Student: The target is a DUF3168 domain-containing protein from Coriobacteriia: MVSSLELVCKWVRGVLGVRVGTYPPASATTATEGARPFAVVTRTGGEVDYPHESPAFAVQVWAADEATAETDAYLVAIACKTMPPTDAHVNAVLVPTVLSYGRMDGGWFVWQTNVNLEVNLLD

The starting nanobody, numbered sequentially like the target, is: QLQLVESGGGLVQAGGSMRLSCAASGSSSDYLMGWHRQAPGKQRELVAAIFKVAYFADDSVKGRFTISRDNTKNTVYLQMNSLKVEDTAVYYCARFDTTDVDKFYWGQGTQVTVSS

A model of the two together, with the target as the first chain:
Amino acid sequence: MVSSLELVCKWVRGVLGVRVGTYPPASATTATEGARPFAVVTRTGGEVDYPHESPAFAVQVWAADEATAETDAYLVAIACKTMPPTDAHVNAVLVPTVLSYGRMDGGWFVWQTNVNLEVNLLD
Amino acid sequence: QLQLVESGGGLVQAGGSMRLSCAASGSSSDYLMGWHRQAPGKQRELVAAIFKVAYFADDSVKGRFTISRDNTKNTVYLQMNSLKVEDTAVYYCARFDTTDVDKFYWGQGTQVTVSS
Repeated sequence: MVSSLELVCKWVRGVLGVRVGTYPPASATTATEGARPFAVVTRTGGEVDYPHESPAFAVQVWAADEATAETDAYLVAIACKTMPPTDAHVNAVLVPTVLSYGRMDGGWFVWQTNVNLEVNLLD
Repeated sequence: QLQLVESGGGLVQAGGSMRLSCAASGSSSDYLMGWHRQAPGKQRELVAAIFKVAYFADDSVKGRFTISRDNTKNTVYLQMNSLKVEDTAVYYCARFDTTDVDKFYWGQGTQVTVSS
């Protein structure tokens, strides 16, 4: 089974069509005007009760303007309902939440969608 | 109760243009409007959305389609140009209320058919 982190990264990449990784790209030191948005996905927790797991993820959108970061974070939230990740091991995608970190280091605006899955670890 | 009414679908020849409209009843609030489509035998997919900015799911759509909002009419438009046979699908308007992420509404859909 592909890890749930890899699954969420692939899914976010499909939803937003941006670079997605588990850390900001090396080129992302300063947000210049017109800089392309990207996403950073991290596992923030979740219970494991083998063969089941309830992983939690922070999906951060980094953008040079707040309107883009906010829009893209809500696109991820809507995708939880309209185009959830499709994988035989994913039993459910729970109701997401969205929050803002405002303007962060380097002038990036960061909005976050919290995504929670319920997965079956059996192959 | 919120209602979404799509209009503007129909039959068009390849290379042609079509404008879809999605009118929402009720009061305006902060919401994201999206257009999804479902071709026969395929899963429903996002085409375009608008909230604070416009978003397009695919580069080929981005160059041919535009999305706009008229807040005075509570209406979102999808302008589709240079239509291709593969654009044939039922197009669904969707509304997502950003103040309550559980509130999500679909329209009934409008058929777009592109003939060669």

Tutor: Every structure and binding outcome here is computed rather than measured.

Student: Does Ser28Ile/Phe104Leu in the binder improve recognition of the target?

Tutor: No, predicted recognition worsens sharply, so the start remains our reference. Ser28 in CDR1 has no lasting contact, while Phe104 in CDR3 rests against the target's Ile78 and Thr82. The variant cannot be placed reliably. Losing the ring may matter, but this design cannot separate the swaps.

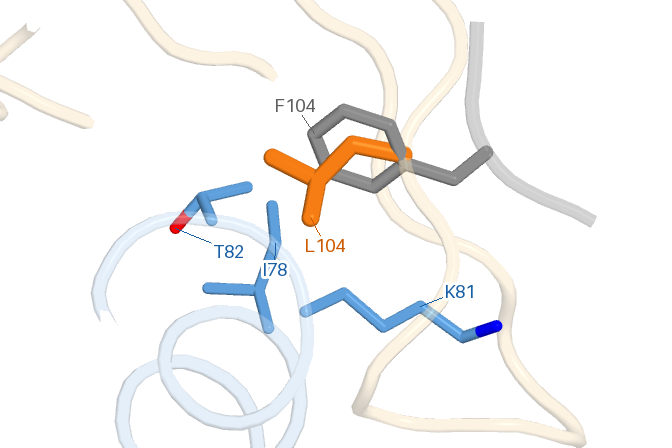
Phe104Leu beside target Ile78, Lys81 and Thr82, with the old side chain gray, the new one orange and target residues blue. Throughout, dashed lines are the polar contacts of just the one model drawn; the text follows the consensus of the predictions, so the two can differ.

Student: Is binding lost with Thr98Val/Val101Asn, both in CDR3?

Tutor: No, predicted binding improves, and this becomes the reference. Val98 keeps threonine's contact with target Tyr74, and a methyl in place of a hydroxyl may suit that ring. Val101 grazes target Lys81, Val95 and Pro96, whereas Asn101 has no consistent partner. Elsewhere, binder His36 gains contacts with target Thr82 and Met83, including a hydrogen bond to Thr82, while binder Asp102 loses its salt bridge to target Lys81. Neither swap can take sole credit.

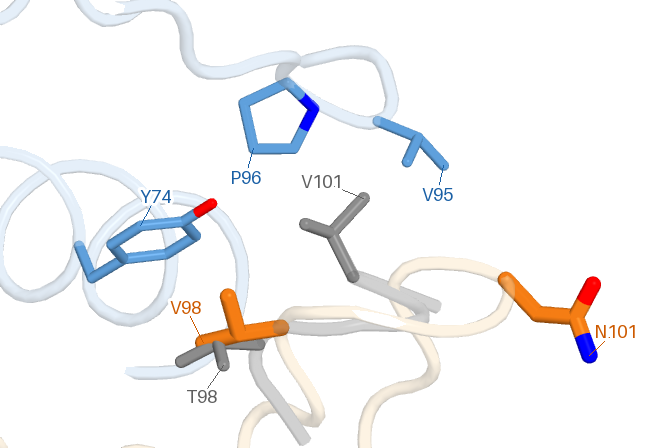
Thr98Val/Val101Asn with target Tyr74, Val95 and Pro96.

Student: Assuming Phe51Val/Phe104Tyr were built, would it beat the reference?

Tutor: Probably not; it is expected to fall far short. Phe51 in CDR2 lies against target Glu70, Thr71 and Tyr74, and binder Phe104 now meets target Ile78, Lys81 and Thr82. No dependable complex emerges. Valine removes a broad aromatic surface and tyrosine adds a hydroxyl to accommodate, so either could be responsible.

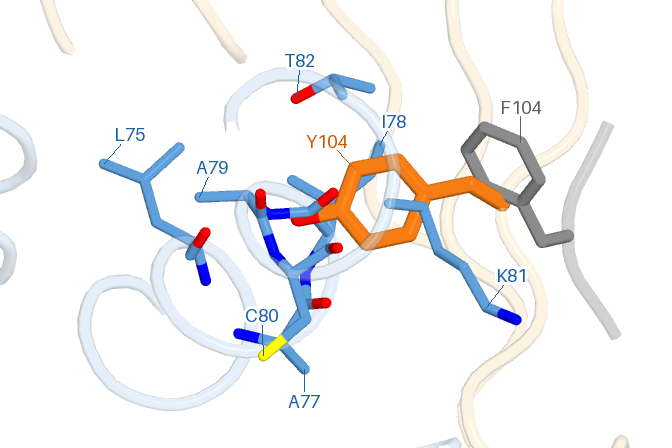
Phe104Tyr near target Ile78, Lys81 and Thr82.

Student: Does Leu32Tyr confer better recognition?

Tutor: No, modelled recognition is far worse. Leu32 in CDR1 nestles against Tyr74, Leu75 and Ile78, a hydrophobic patch on a target helix. With tyrosine, the binder's position becomes uncertain. I infer that the larger, rigid ring and its polar tip fit this patch poorly.

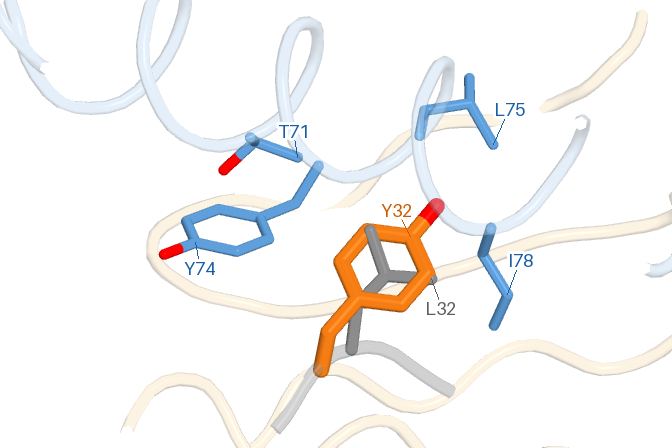
Leu32Tyr among target Thr71, Tyr74, Leu75 and Ile78.

Student: Is binding lost with Ala54Lys?

Tutor: Yes, predicted binding declines steeply. Ala54 in CDR2 makes no persistent contact, yet the lysine variant has no trustworthy placement. The contacts don't explain this, though a long, charged side chain might disturb a loop whose neighbouring residues do engage the target.

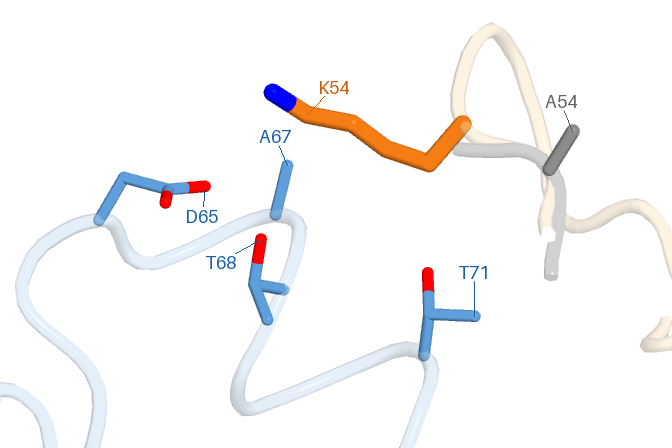
Ala54Lys near target Asp65, Ala67, Thr68 and Thr71.

Student: If Leu32Trp/Val53Glu were made, would it outdo the reference?

Tutor: Probably not; it is predicted to trail badly. Binder Leu32 covers the hydrophobic patch, while Val53 in CDR2 touches target Ala67 and Thr71, with a backbone hydrogen bond to the latter. The variant finds no convincing fit. Tryptophan may crowd the patch, and glutamate may bury an unpaired charge.

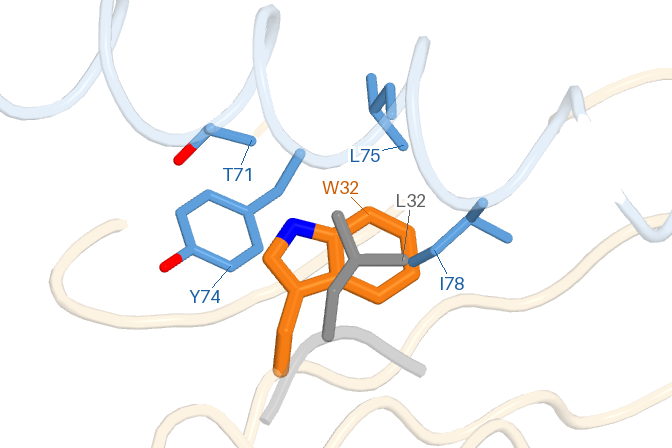
Leu32Trp beside target Thr71, Tyr74, Leu75 and Ile78.

Student: Does Leu32Asp/Phe51Gln help the binder recognize the target?

Tutor: No, computed recognition drops greatly. Both original side chains are hydrophobic and share target Tyr74 as a partner. Their replacements are charged or polar, and the binding arrangement is left unresolved. Such groups probably give up their surrounding water for little return here, though each swap's share is unknown.

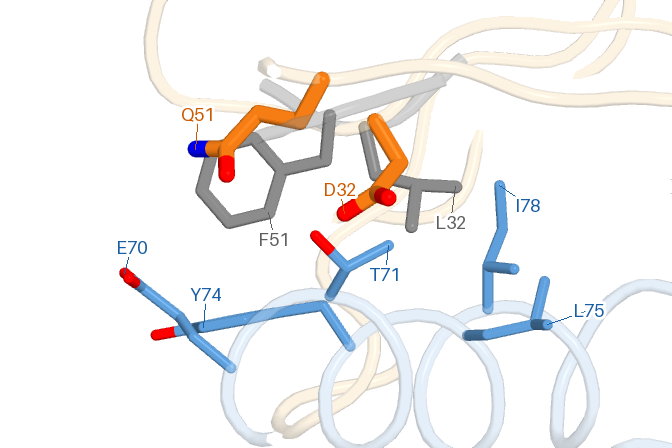
Leu32Asp/Phe51Gln with target Glu70, Thr71, Tyr74, Leu75 and Ile78.

Student: Does Gly34Tyr/Lys52Val cost any binding?

Tutor: Yes, a large loss is predicted. Gly34 in CDR1 just brushes target Ile78. Lys52 in CDR2 contacts target Ala67, forms a salt bridge with Glu70 and hydrogen bonds through its backbone to Thr71. The new contacts are uncertain, but valine cannot supply that charge, and tyrosine may lack room where glycine sits.

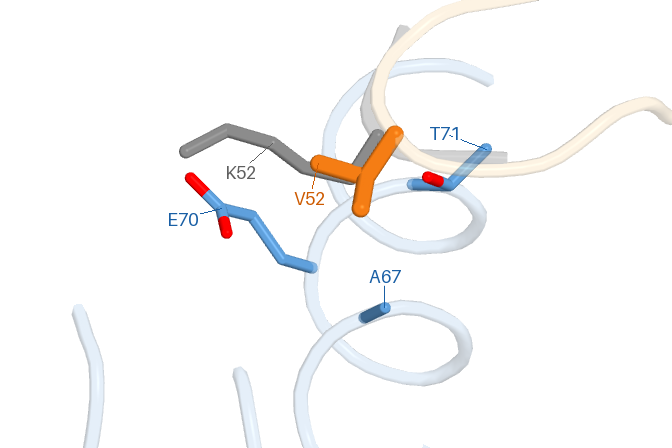
Lys52Val near target Ala67, Glu70 and Thr71.

Student: Would an Arg95Leu variant bind better than the reference?

Tutor: Probably not; it is expected to fall short. Arg95 in CDR3 only skims target Ile78, and leucine has no regular partner. Binder Phe96 gains contact with target Lys81, and binder Asn101 hydrogen bonds to the backbone of target Pro96. However, binder Leu32, His36 and Leu46 lose touch with target Ile78, Met83 and Leu75, respectively. The arginine may help position the wider binding surface.

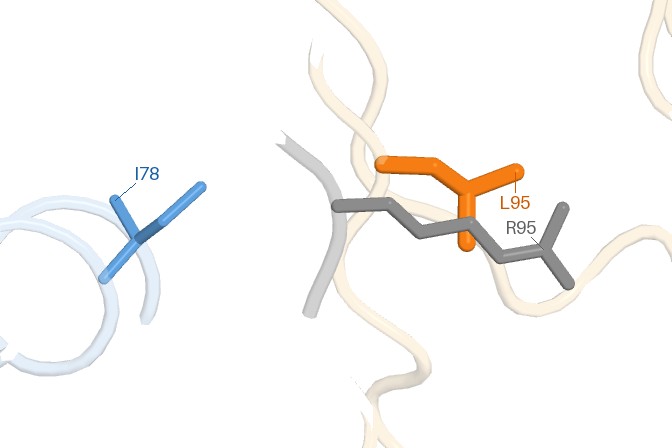
Arg95Leu beside target Ile78.

Student: Does Phe104Leu on its own improve recognition?

Tutor: No, predicted recognition worsens. Leucine still reaches target Ile78 and Lys81 but gives up Thr82, and binder His36 loses its hold on target Thr82 and Met83. Being hydrophobic seems insufficient here: the broader phenylalanine ring may keep this end of the interface seated.

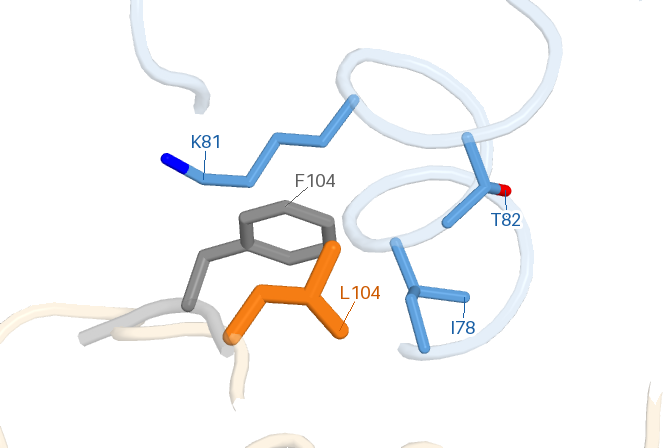
Phe104Leu with target Ile78, Lys81 and Thr82.

Student: Is binding lost with Val53Leu?

Tutor: Yes, modelled binding falls heavily. Valine fits against target Ala67 and Thr71 while its backbone bonds to Thr71; with leucine, no credible arrangement appears. Both are hydrophobic, so shape is the likely issue. A longer side chain that branches farther out may push the backbone away from its partner.

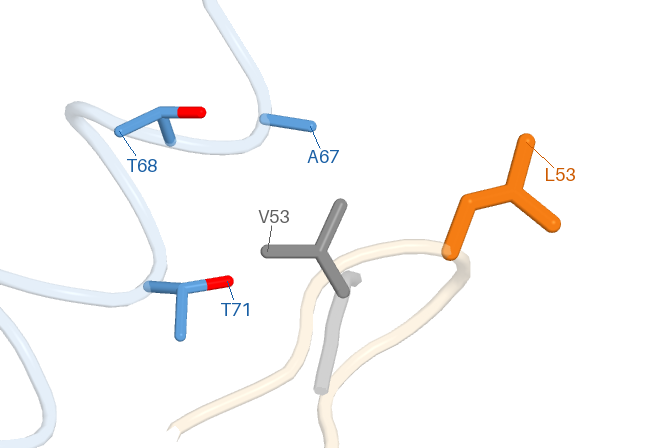
Val53Leu near target Ala67, Thr68 and Thr71.

Student: Assuming Lys52Tyr were built, would it surpass the reference?

Tutor: Probably not; the prediction is far poorer. The binder has no well-defined position once tyrosine replaces the lysine paired with target Glu70. This single swap shows that position 52 matters in its own right, plausibly through its positive charge and slender fit beside target Ala67.

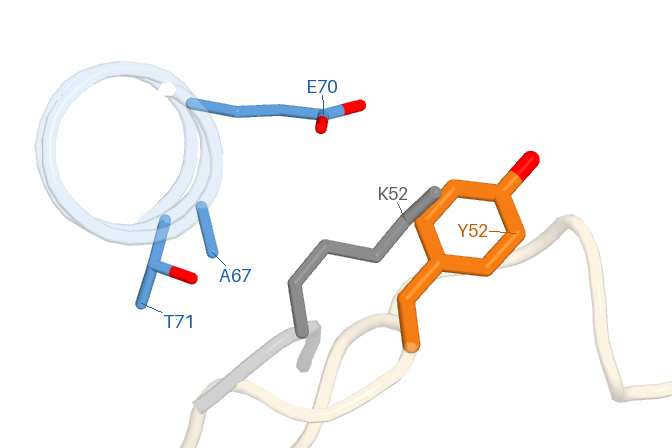
Lys52Tyr beside target Ala67, Glu70 and Thr71.

Student: Does Tyr55Val/Phe104Glu confer improved recognition?

Tutor: No, computed recognition is much weaker. Tyr55 in CDR2 hydrogen bonds to the backbone of target Val15 and Leu16 and leans on Leu16 and Leu75. The variant's contacts cannot be trusted, but valine's side chain cannot form those bonds, and Glu104 would put a charge where a ring covers target Ile78. Either could hurt.

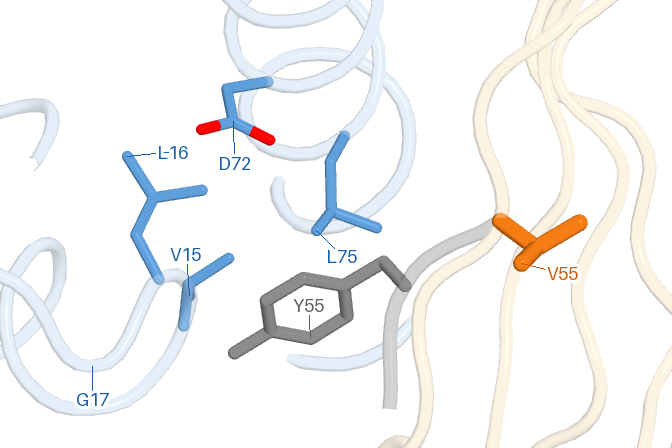
Tyr55Val with target Val15, Leu16, Asp72 and Leu75.

Student: Is binding lost with Tyr55Arg?

Tutor: No, a gain is predicted, and this becomes the reference, with Val98 and Asn101 retained. Arginine gives up the bond to target Val15 and the packing against Leu16, but keeps the bond to Leu16's backbone and the contact with Leu75. It also reaches target Asp72 and forms a salt bridge. Adding that charge pair while still donating a hydrogen bond probably explains the gain.

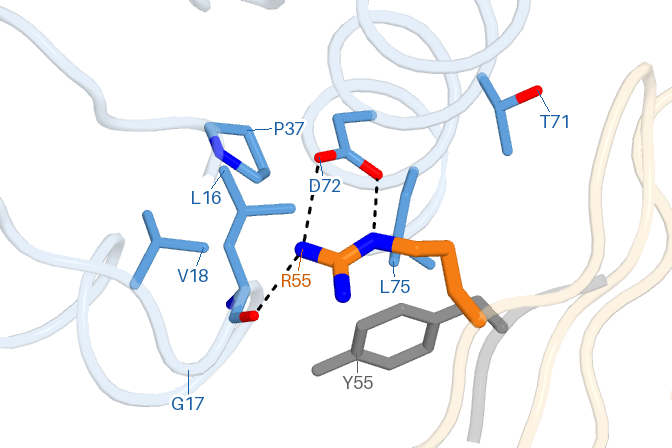
Tyr55Arg among target Leu16, Asp72 and Leu75.

Student: Would Leu32Asn/Arg55Met, if built, beat that reference?

Tutor: Probably not; it is expected to lag far behind. No reliable binding geometry emerges. Asn32 brings a polar amide to the target's Tyr74, Leu75 and Ile78 patch, while Met55 keeps a flexible chain but lacks the charge for target Asp72. The two effects cannot be separated.

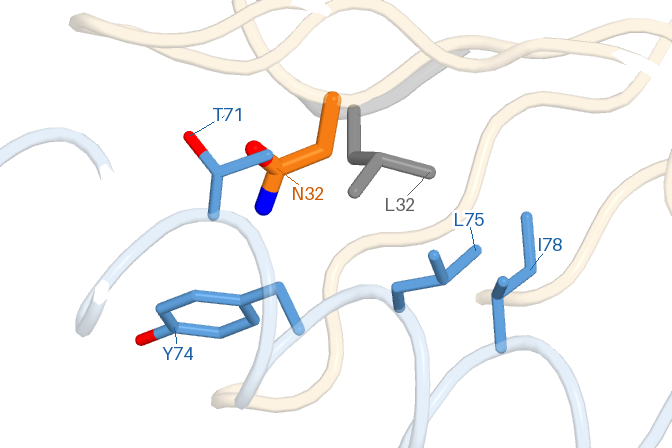
Leu32Asn near target Thr71, Tyr74, Leu75 and Ile78.

Student: Does Leu32Met/Lys52Leu enhance recognition?

Tutor: No, predicted recognition deteriorates greatly, and the binder's placement is doubtful. Leu52 cannot keep the salt bridge to target Glu70, echoing the other replacements there. Met32 stays hydrophobic but changes the shape presented to the patch; whether it would be tolerated alone is unknown.

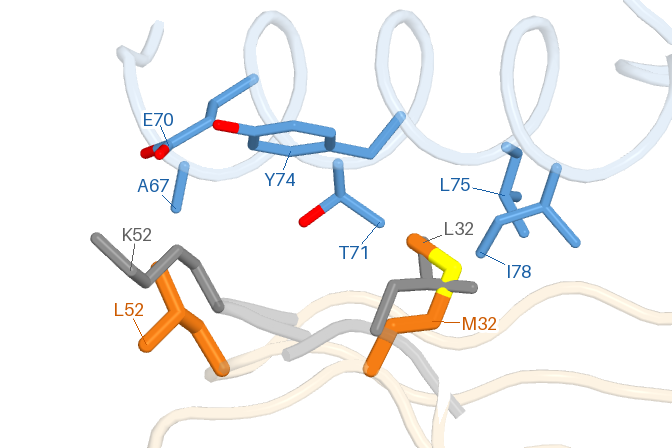
Leu32Met/Lys52Leu with target Ala67, Glu70, Tyr74, Leu75 and Ile78.

Student: Does binding suffer with Arg55Lys/Ala94Ser?

Tutor: Yes, modelled binding declines sharply, with no clear bound arrangement. Lysine keeps the charge, but may not span target Asp72 and the Leu16 backbone as arginine's longer, forked side chain does. Ala94 in CDR3 lightly touches target Ile78 and Thr82, where serine's hydroxyl could also be unwelcome.

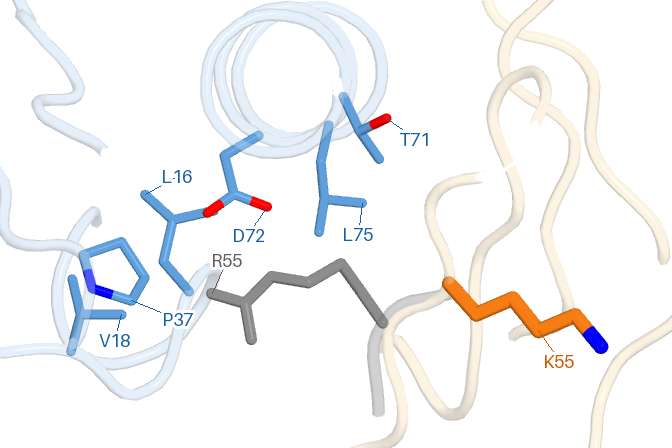
Arg55Lys beside target Leu16, Asp72 and Leu75.

Student: Which design comes out best overall?

Tutor: The one carrying Tyr55Arg/Thr98Val/Val101Asn. It is predicted to bind far better than the start, with moderate confidence in its interface. Its sequence is: QLQLVESGGGLVQAGGSMRLSCAASGSSSDYLMGWHRQAPGKQRELVAAIFKVARFADDSVKGRFTISRDNTKNTVYLQMNSLKVEDTAVYYCARFDVTDNDKFYWGQGTQVTVSS

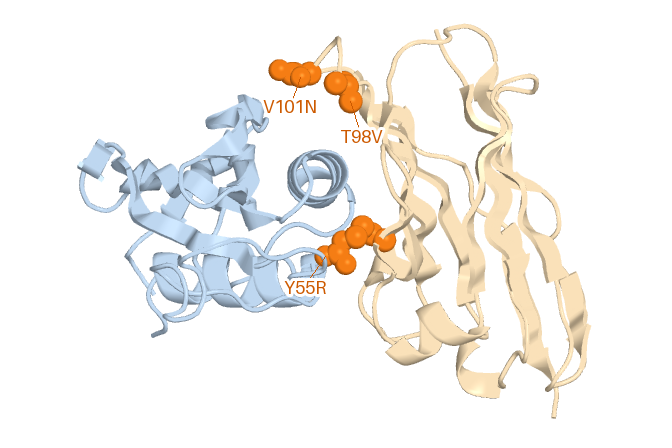
The final complex, with the target pale blue, the binder pale orange and the Tyr55Arg/Thr98Val/Val101Asn side chains as orange spheres.

Student: So what does this target want from a binder?

Tutor: The predictions favor a closely fitted hydrophobic surface along the target's helical stretch from Ala67 to Thr82. Binder Leu32, Phe51, Phe96 and Val98 surround target Tyr74, and binder Phe104 covers target Ile78, Lys81 and Thr82, faring better than leucine. The framework contributes too, with His36, Arg44, Leu46 and Trp106 meeting target Thr82 or Met83.

In CDR2, they favor positive side chains that reach the target's acids, Lys52 for Glu70 and Arg55 for Asp72, along with a compact Val53 whose backbone bonds to target Thr71.

They argue against tyrosine at binder positions 32 or 52 and leucine at 53 and, less certainly because those swaps come in pairs, against polar replacements in the hydrophobic surface. They also favor keeping Ala54 and Arg95, since a residue with little direct contact is not necessarily free to change.